# Side-chain swaps in a nanobody against the DsbD N-terminal domain

The target was a *Deinococcus* protein containing the N-terminal domain of the thiol:disulfide interchange protein DsbD. The site comprised a pair of cysteine-bearing strands and neighbouring loops. The binder was a nanobody, numbered here sequentially along its chain. All structures and outcomes came from computational prediction and may not reflect real binding.

Target sequence: MIPALLLAATLGGAPSVPALTVSVRPPPGVGFNVRGPSLITVQAGTYRREFPLTGVPDPTYPDAFRAVRPLSVRLPARVRGPVTLHAHLFLCDRVSGVCTVQEHTRRVTLKAGTTVPVVLQLPAER

Starting nanobody: QVQLVESGGGLVQAGGSLRLSCAASRRTSRILIMAWFRQAPGKEREFVAKIEVYSGGTTYGDSVKGRFTISRDKGKNTVYLQMDSLKPEDTAVYYCAASKTLSLRGGLEPYDYWGQGTQVTVSS

Structure prediction before any mutation:
């Protein structure tokens, strides 16, 4: 008699890995505006999807997150090769108290079966 | 560049209502604040109301609190000013304005974009 657990295992595939991870690193003194929905848009051909970023609170500066958590992106298998990342970021300069929106674009190439790490290092503003 | 177009102005009797609209161009992704200002002849331009585009937070000038309401339609890039209980003192050209900056330290931000204005006349 074949156990039901063995039958279930033969029907399932391995869990998919994320296609990419996205980390956003602001320059010193800059955080993420808690009032604004910072997000990453992934675009490849007709595929387009928005992924919100999750903020890390700063107890010493409640109007801005000190960081955003790395984003794990899972995409349909048909989305391969070159993709474009559009970042729409709500930033606050902690020294001046001035907040703005910045937009950044990065192109990456997806590989089947692996996770592509992407780091968006934001430039220091002068 | 962002273009702002006001509409909805006109002549209304005291105690009446009007709704102003401000349509923004499709290049509004960096706009953080939209606001209304007004200017009567011989007077300085006066702050009326502002809305933080993404949070929905609103601020009103003292002379209009409780009578005017600013709102936004996310789907249409449009900001509205509902003006109720209008008085002859509300007679002015009303301007829509927008800012790419938000100051956490309070006060009014510098405004990057201005509309042409729409006339509101309140008769006694």
């Amino acid at each position: 008699m074949i156990p039901a657990l063995l039958l279930a295992a033969t029907l399932g595939g391995a869990p998919s890995v994320p296609a990419l991870t996205v980390s956003v690193r602001p320059p010193p003194g800059v955080g993420f505006n808690v009032r604004g929905p910072s997000l990453i848009t992934v675009q490849a051909g007709t595929y387009r999807r928005e992924f919100p970023l999750t903020g890390v609170p700063d107890p010493t500066y409640p109007d801005a997150f000190r960081a955003v958590r790395p984003l794990s992106v899972r995409l349909p298998a048909r989305v391969r090769g070159p993709v474009t990342l559009h970042a729409h970021l709500f930033l606050c300069d902690r020294v001046s108290g001035v907040c703005t929106v910045q937009e950044h674009t990065r192109r990456v190439t997806l590989k089947a079966g692996t996770t592509v790490p992407v780091v968006l290092q934001l430039p220091a503003e002068r | 560049q962002v273009q702002l177009v006001e509409s909805g102005g006109g002549l209304v009797q005291a105690g009446g209502s009007l709704r102003l609209s401000c349509a923004a161009s499709r290049r509004t992704s960096r706009i953080l604040i939209m606001a209304w200002f007004r200017q009567a002849p011989g007077k300085e331009r006066e702050f009326v109301a502002k809305i933080e585009v993404y949070s929905g937070g609103t601020t009103y000038g003292d002379s209009v609190k409780g009578r005017f309401t600013i709102s936004r339609d996310k789907g249409k890039n449009t900001v509205y000013l509902q003006m109720d209980s209008l008085k002859p003192e509300d007679t002015a050209v009303y301007y829509c304005a927008a800012s790419k900056t938000l100051s956490l330290r309070g006060g009014l931000e510098p405004y990057d974009y201005w509309g042409q204005g729409t006339q509101v006349t309140v008769s006694s």

## Round 1: leucine 32 to isoleucine, lysine 100 to glutamate

The binder's Leu32, in CDR1, lay against target Phe90, Thr100 and Val101, while its Lys100, in CDR3, only grazed target Cys99 and Thr100. With both swaps, predicted binding stayed put, and neither was kept. Ile32 retained only Val101, and Glu100 remained peripheral. A new contact between binder Tyr54 and target His88 may have offset the loss.

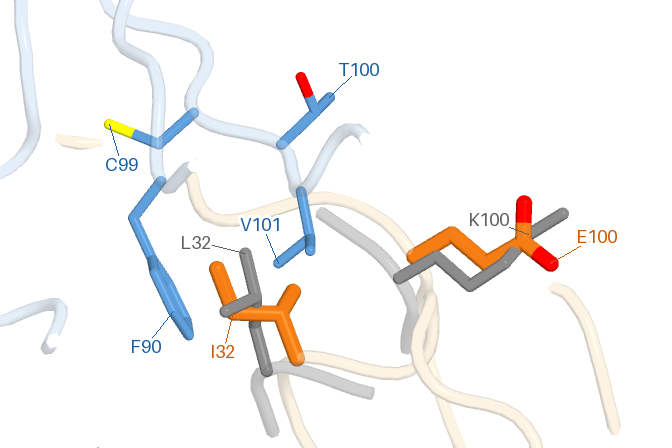
Leucine 32 to isoleucine and lysine 100 to glutamate near target Phe90 and Val101, with old side chains gray, new ones orange and target residues blue. Here and below, any dashes link polar atoms that lie close in one sampled model; the text follows the consensus of the predictions, so the two can differ.

## Round 2: leucine 32 to tyrosine, threonine 101 to leucine

The binder's Leu32 sat on the target's Phe90 patch, and its Thr101, in CDR3, rested on target Val98 and Thr100. Predicted binding worsened sharply, and the pair was discarded. The variant could not be placed reliably. Two enlarged side chains may have crowded the strand, although neither could be blamed individually.

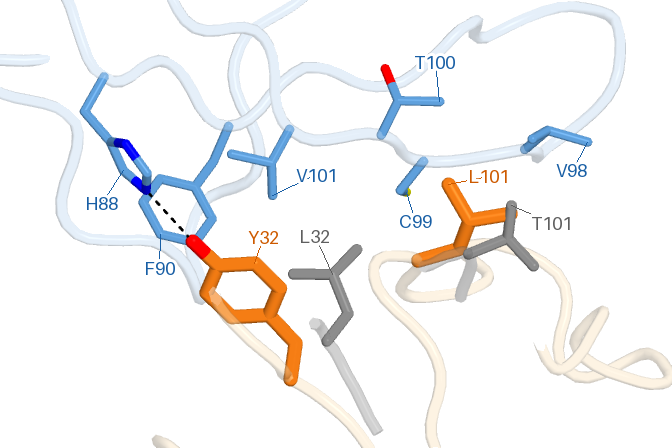
Leucine 32 to tyrosine and threonine 101 to leucine near target Phe90, Val98 and Thr100.

## Round 3: tyrosine 54 to glutamate, lysine 100 to arginine

The binder's Tyr54, in CDR2, covered target Pro37 and Phe90, while its Lys100 lay at the margin. Predicted affinity fell far below that of the running best, and both swaps were dropped. No dependable pose emerged. Replacing an aromatic ring with a charge over nonpolar residues seemed the likelier cause.

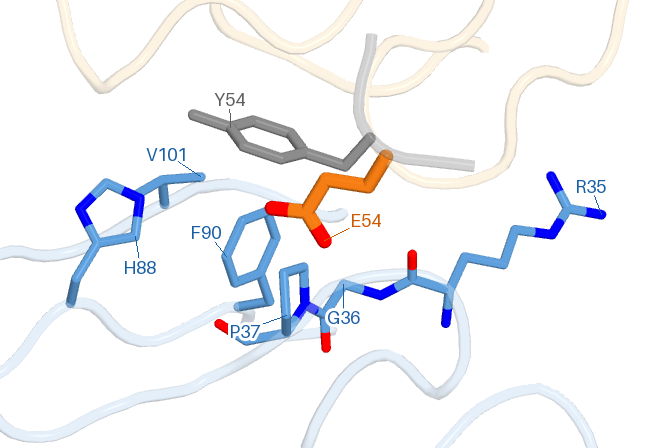
Tyrosine 54 to glutamate, laid onto the earlier design's pose, near target Pro37 and Phe90.

## Round 4: serine 103 to glycine

The binder's Ser103, in CDR3, scarcely reached target Gly97. The swap undermined the modelled interaction and was not kept. Gly103 was equally peripheral, but binder Arg105 lost its hydrogen bonds to the backbone of target Val95 and Ser96, and its packing against Ser96. Glycine's flexibility may have loosened the loop.

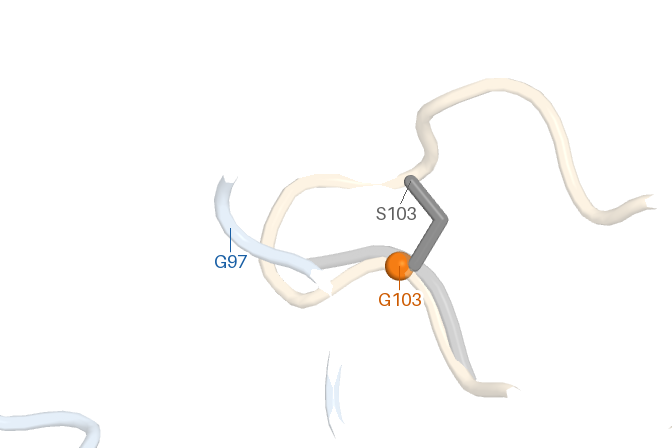
Serine 103 to glycine beside target Gly97.

## Round 5: threonine 101 to serine, leucine 102 to isoleucine

The binder's Thr101 touched target Val98 and Thr100, and its Leu102 made a backbone hydrogen bond with target Cys99. The variant was predicted to bind about as strongly as the running best, which was retained. Ser101 made only glancing contact, while Ile102 preserved the bond, as suited an interaction between main chains.

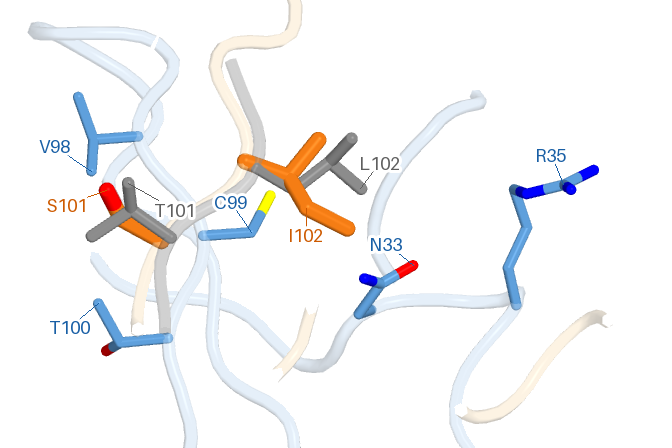
Threonine 101 to serine and leucine 102 to isoleucine along target Val98, Cys99 and Thr100.

## Round 6: leucine 104 to phenylalanine

The binder's Leu104, in CDR3, nestled among target Tyr61, Asp63, Cys92, Gly97 and Cys99, bonding to Gly97 through its backbone. Predicted binding went down, so leucine stayed. Phe104 kept the hydrogen bond but lost packing against Tyr61 and Gly97, suggesting that a flat ring fitted this hollow less well.

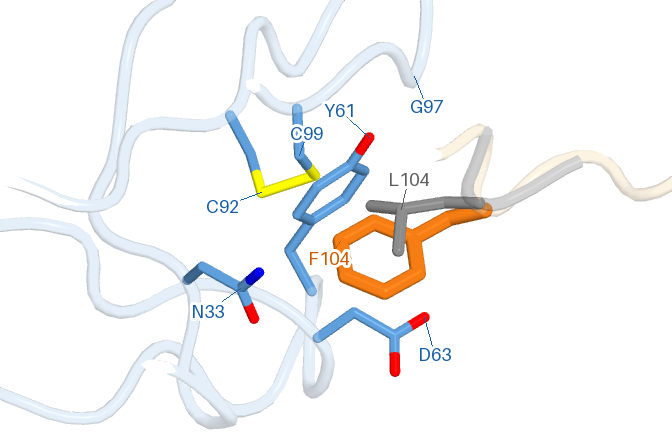
Leucine 104 to phenylalanine among target Tyr61, Asp63, Cys92, Gly97 and Cys99.

## Round 7: serine 103 to arginine

The binder's Ser103 had only a marginal contact with target Gly97. Computed binding improved with arginine, and this variant became the running best. Arg103 still only brushed Gly97, and binder Arg105 ceased packing against target Ser96, so the contacts did not explain the gain.

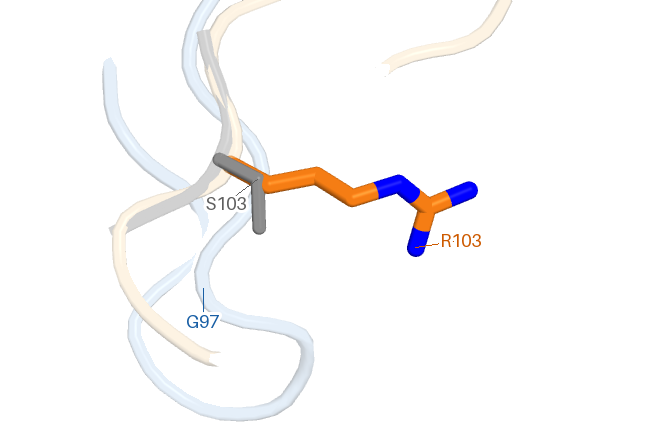
Serine 103 to arginine beside target Gly97.

## Round 8: serine 29 to tyrosine, arginine 103 to methionine

The binder's Ser29, in CDR1, made a backbone hydrogen bond with target His88 and another bond to target Glu103, while its Arg103 skimmed Gly97. Predicted affinity rose above that of the running best, and both swaps were carried forward. Tyr29 lay against target Leu39, His88 and Phe90 and hydrogen-bonded to Glu50. Met103 settled on target Val98, although binder Leu104 lost Tyr61. Added nonpolar burial at either swapped position could have accounted for the gain.

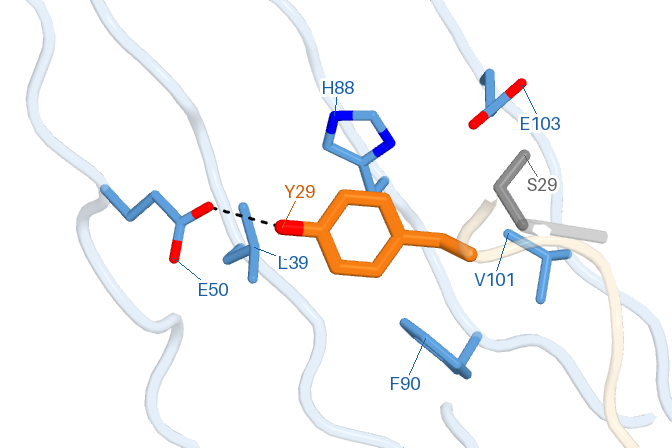
Serine 29 to tyrosine near target Leu39, Glu50, His88 and Phe90.

## Round 9: threonine 101 to leucine

The binder's Thr101 now only skirted target Val98, Cys99 and Thr100. The swap weakened the modelled interaction and was set aside. Leu101 packed against Val98 and binder Leu32 gained Cys99, but binder Tyr29 lost target Leu39. The extra bulk may have shifted the nanobody on the site.

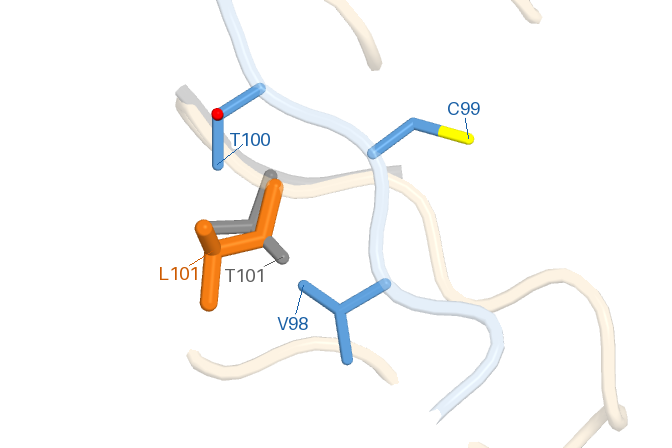
Threonine 101 to leucine beside target Val98, Cys99 and Thr100.

## Round 10: arginine 30 to threonine, leucine 32 to isoleucine

The binder's Arg30, in CDR1, formed a salt bridge with target Glu103 and a hydrogen bond to the backbone of target Val101. Its Leu32 touched target Phe90, Thr100 and Val101. The variant was predicted to bind more weakly than the running best and was dropped. Thr30 still touched Glu103 but made neither bond, and both Ile32 and binder Tyr29 lost Phe90. Since Ile32 had been tolerated in round 1, albeit in different company, losing arginine was the likelier cost.

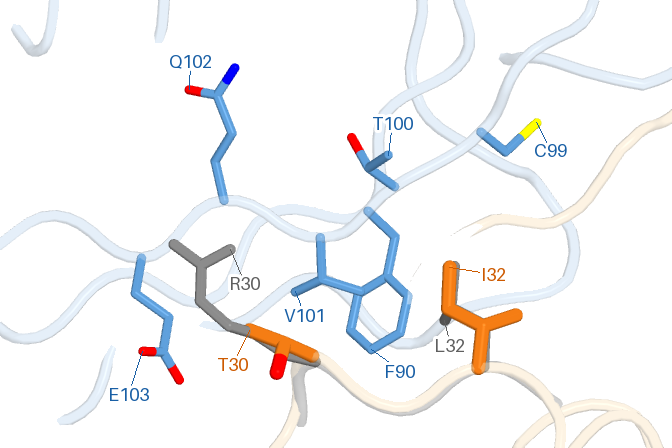
Arginine 30 to threonine and leucine 32 to isoleucine near target Phe90, Val101 and Glu103.

## Round 11: leucine 32 to valine, arginine 105 to glutamate

The binder's Leu32 occupied the target's Phe90 patch, while its Arg105, in CDR3, hydrogen-bonded to the backbone of target Arg94, Val95 and Ser96. Predicted binding dropped steeply, and neither swap was kept. The pose was too uncertain to interpret. Glutamate could not have donated arginine's hydrogen bonds, and valine may have been too short.

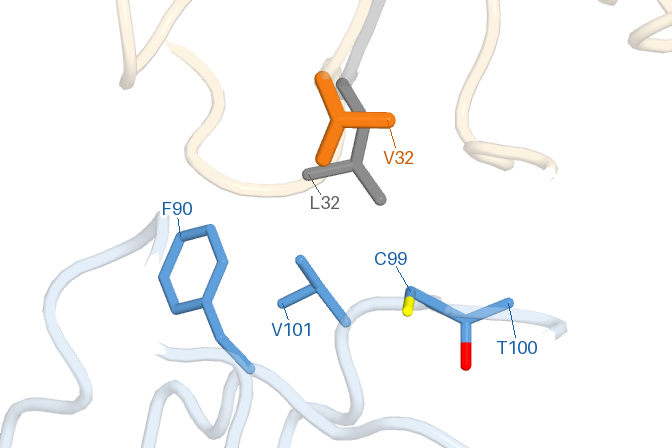
Leucine 32 to valine near target Phe90, Thr100 and Val101.

## Round 12: tyrosine 54 to glycine

The ring of binder Tyr54 rested on target Pro37 and Phe90. Computed binding worsened greatly without it, so tyrosine stayed. Gly54 merely brushed target Arg35, and binder Tyr29 lost Leu39, Glu50 and Phe90. This lone swap suggested that Tyr54 both covered nonpolar surface and helped hold CDR1 in position.

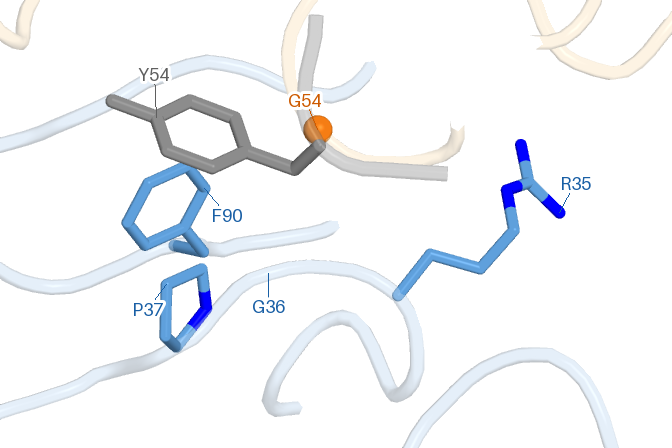
Tyrosine 54 to glycine near target Arg35, Pro37 and Phe90.

## Round 13: tyrosine 29 to leucine, tyrosine 54 to asparagine

The binder's Tyr29 engaged target Leu39, Glu50, His88 and Phe90, and its Tyr54 covered Pro37 and Phe90. Predicted affinity stood far below that of the running best, and the pair was discarded. Leu29 kept only His88, while Asn54 hardly touched the target. Neither smaller side chain appeared able to replace a ring around Phe90.

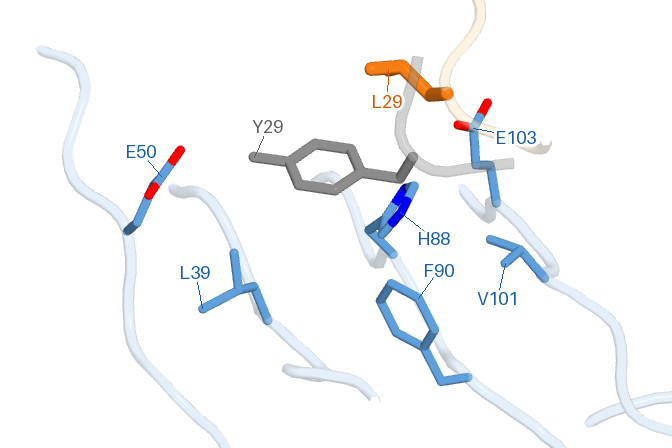
Tyrosine 29 to leucine near target Leu39, Glu50, His88 and Phe90.

## Round 14: serine 55 to asparagine, arginine 105 to threonine

The binder's Ser55, in CDR2, leaned on target Arg35, and its Arg105 bonded to the backbone of the target's Arg94 to Ser96 loop. The modelled interaction was severely undermined, and both swaps were dropped. Asn55 kept Arg35, but Thr105 only grazed Ser96. Binder Leu104 regained Tyr61 while Tyr29 lost Leu39. Threonine's inability to reach the loop backbone was probably the main cost.

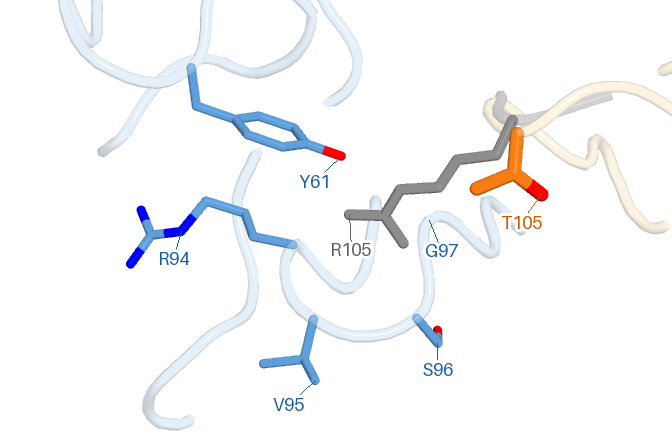
Arginine 105 to threonine beside target Arg94, Val95 and Ser96.

## Round 15: leucine 32 to asparagine, leucine 102 to methionine

The binder's Leu32 contacted target Phe90, Thr100 and Val101, and its Leu102 both packed against and bonded to target Cys99. The variant was predicted to bind far more weakly than the running best and was not kept. Polar Asn32 made only faint contacts, plausibly a poor match for this largely nonpolar patch. Met102 preserved the backbone bond but lost the packing.

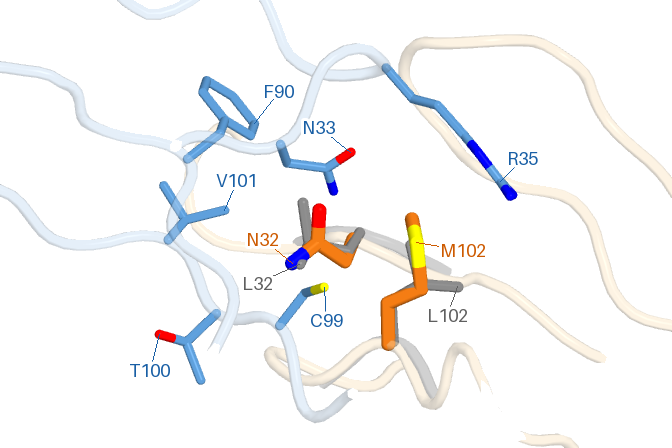
Leucine 32 to asparagine and leucine 102 to methionine near target Phe90, Cys99 and Val101.

## Round 16: serine 55 to glutamate, lysine 100 to glutamate

The binder's Ser55 touched target Arg35, and its Lys100 lay loosely beside target Cys99 and Thr100. Predicted binding went up, and both swaps entered the running best. The contacts were essentially unchanged, with no new salt bridge. Added negative charge may have complemented Arg35 at a distance, but neither swap was tested alone.

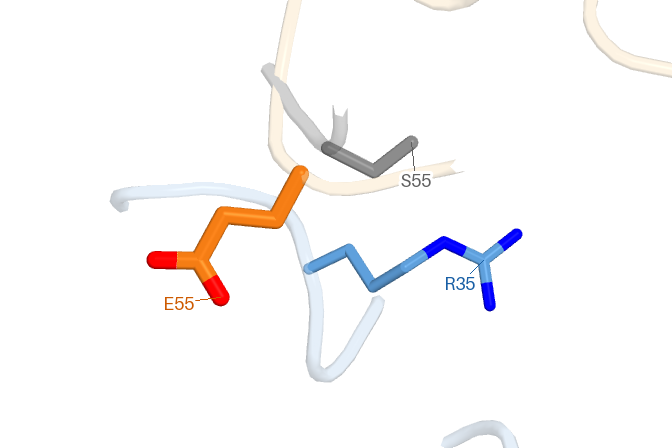
Serine 55 to glutamate beside target Arg35.

## Round 17: tyrosine 29 to arginine, threonine 101 to isoleucine

The binder's Tyr29 spanned target Leu39, Glu50, His88 and Phe90, while its Thr101 barely met the target strand. Computed binding worsened, and the running best stood. Arg29 hydrogen-bonded to His88 and formed a salt bridge with target Glu103, against which binder Arg30 no longer packed. Ile101 contacted target Val98. Either the lost aromatic packing or the bulk at 101, as in round 9, could have been responsible.

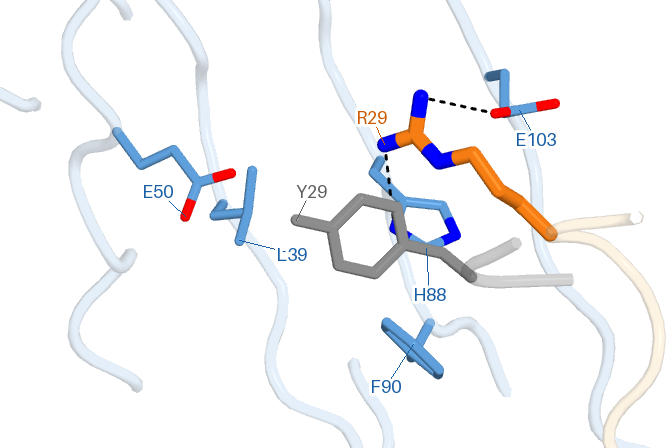
Tyrosine 29 to arginine near target His88, Phe90 and Glu103.

## The final design and the target's preferences

The best design overall came from round 16 and carried Tyr29, Glu55, Glu100 and Met103 as its changes. It had a confidently modelled interface and was predicted to bind far better than the starting nanobody.

Final nanobody: QVQLVESGGGLVQAGGSLRLSCAASRRTYRILIMAWFRQAPGKEREFVAKIEVYEGGTTYGDSVKGRFTISRDKGKNTVYLQMDSLKPEDTAVYYCAASETLMLRGGLEPYDYWGQGTQVTVSS

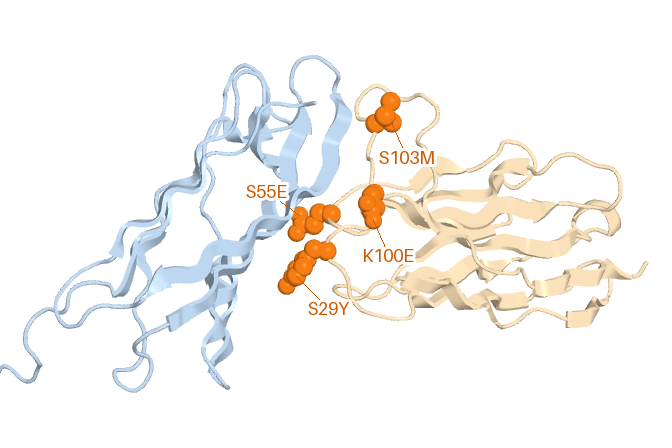
The final complex, with the target pale blue, the binder pale orange and side chains differing from the start as orange spheres.

The predictions favored nonpolar cover around target Phe90, supplied by binder Tyr29, Leu32 and Tyr54, with the evidence clearest for Tyr54. In CDR3, they favored backbone bonds from binder Leu102 and Leu104 to target Cys99 and Gly97, and a long hydrogen-bond donor, Arg105, reaching the backbone of target Arg94 and Val95. The best design also paired charges, with binder Arg30 bridging to target Glu103, binder Glu52 bridging to target Arg35, and binder Glu55 packed against that same arginine.

On the binder, the predictions disfavored removing the ring at 54, enlarging 101 to leucine, and placing glycine at 103 or phenylalanine at 104. Paired swaps also argued, less directly, against losing Tyr29, shortening either Arg30 or Arg105, and putting a small, polar or aromatic side chain at 32.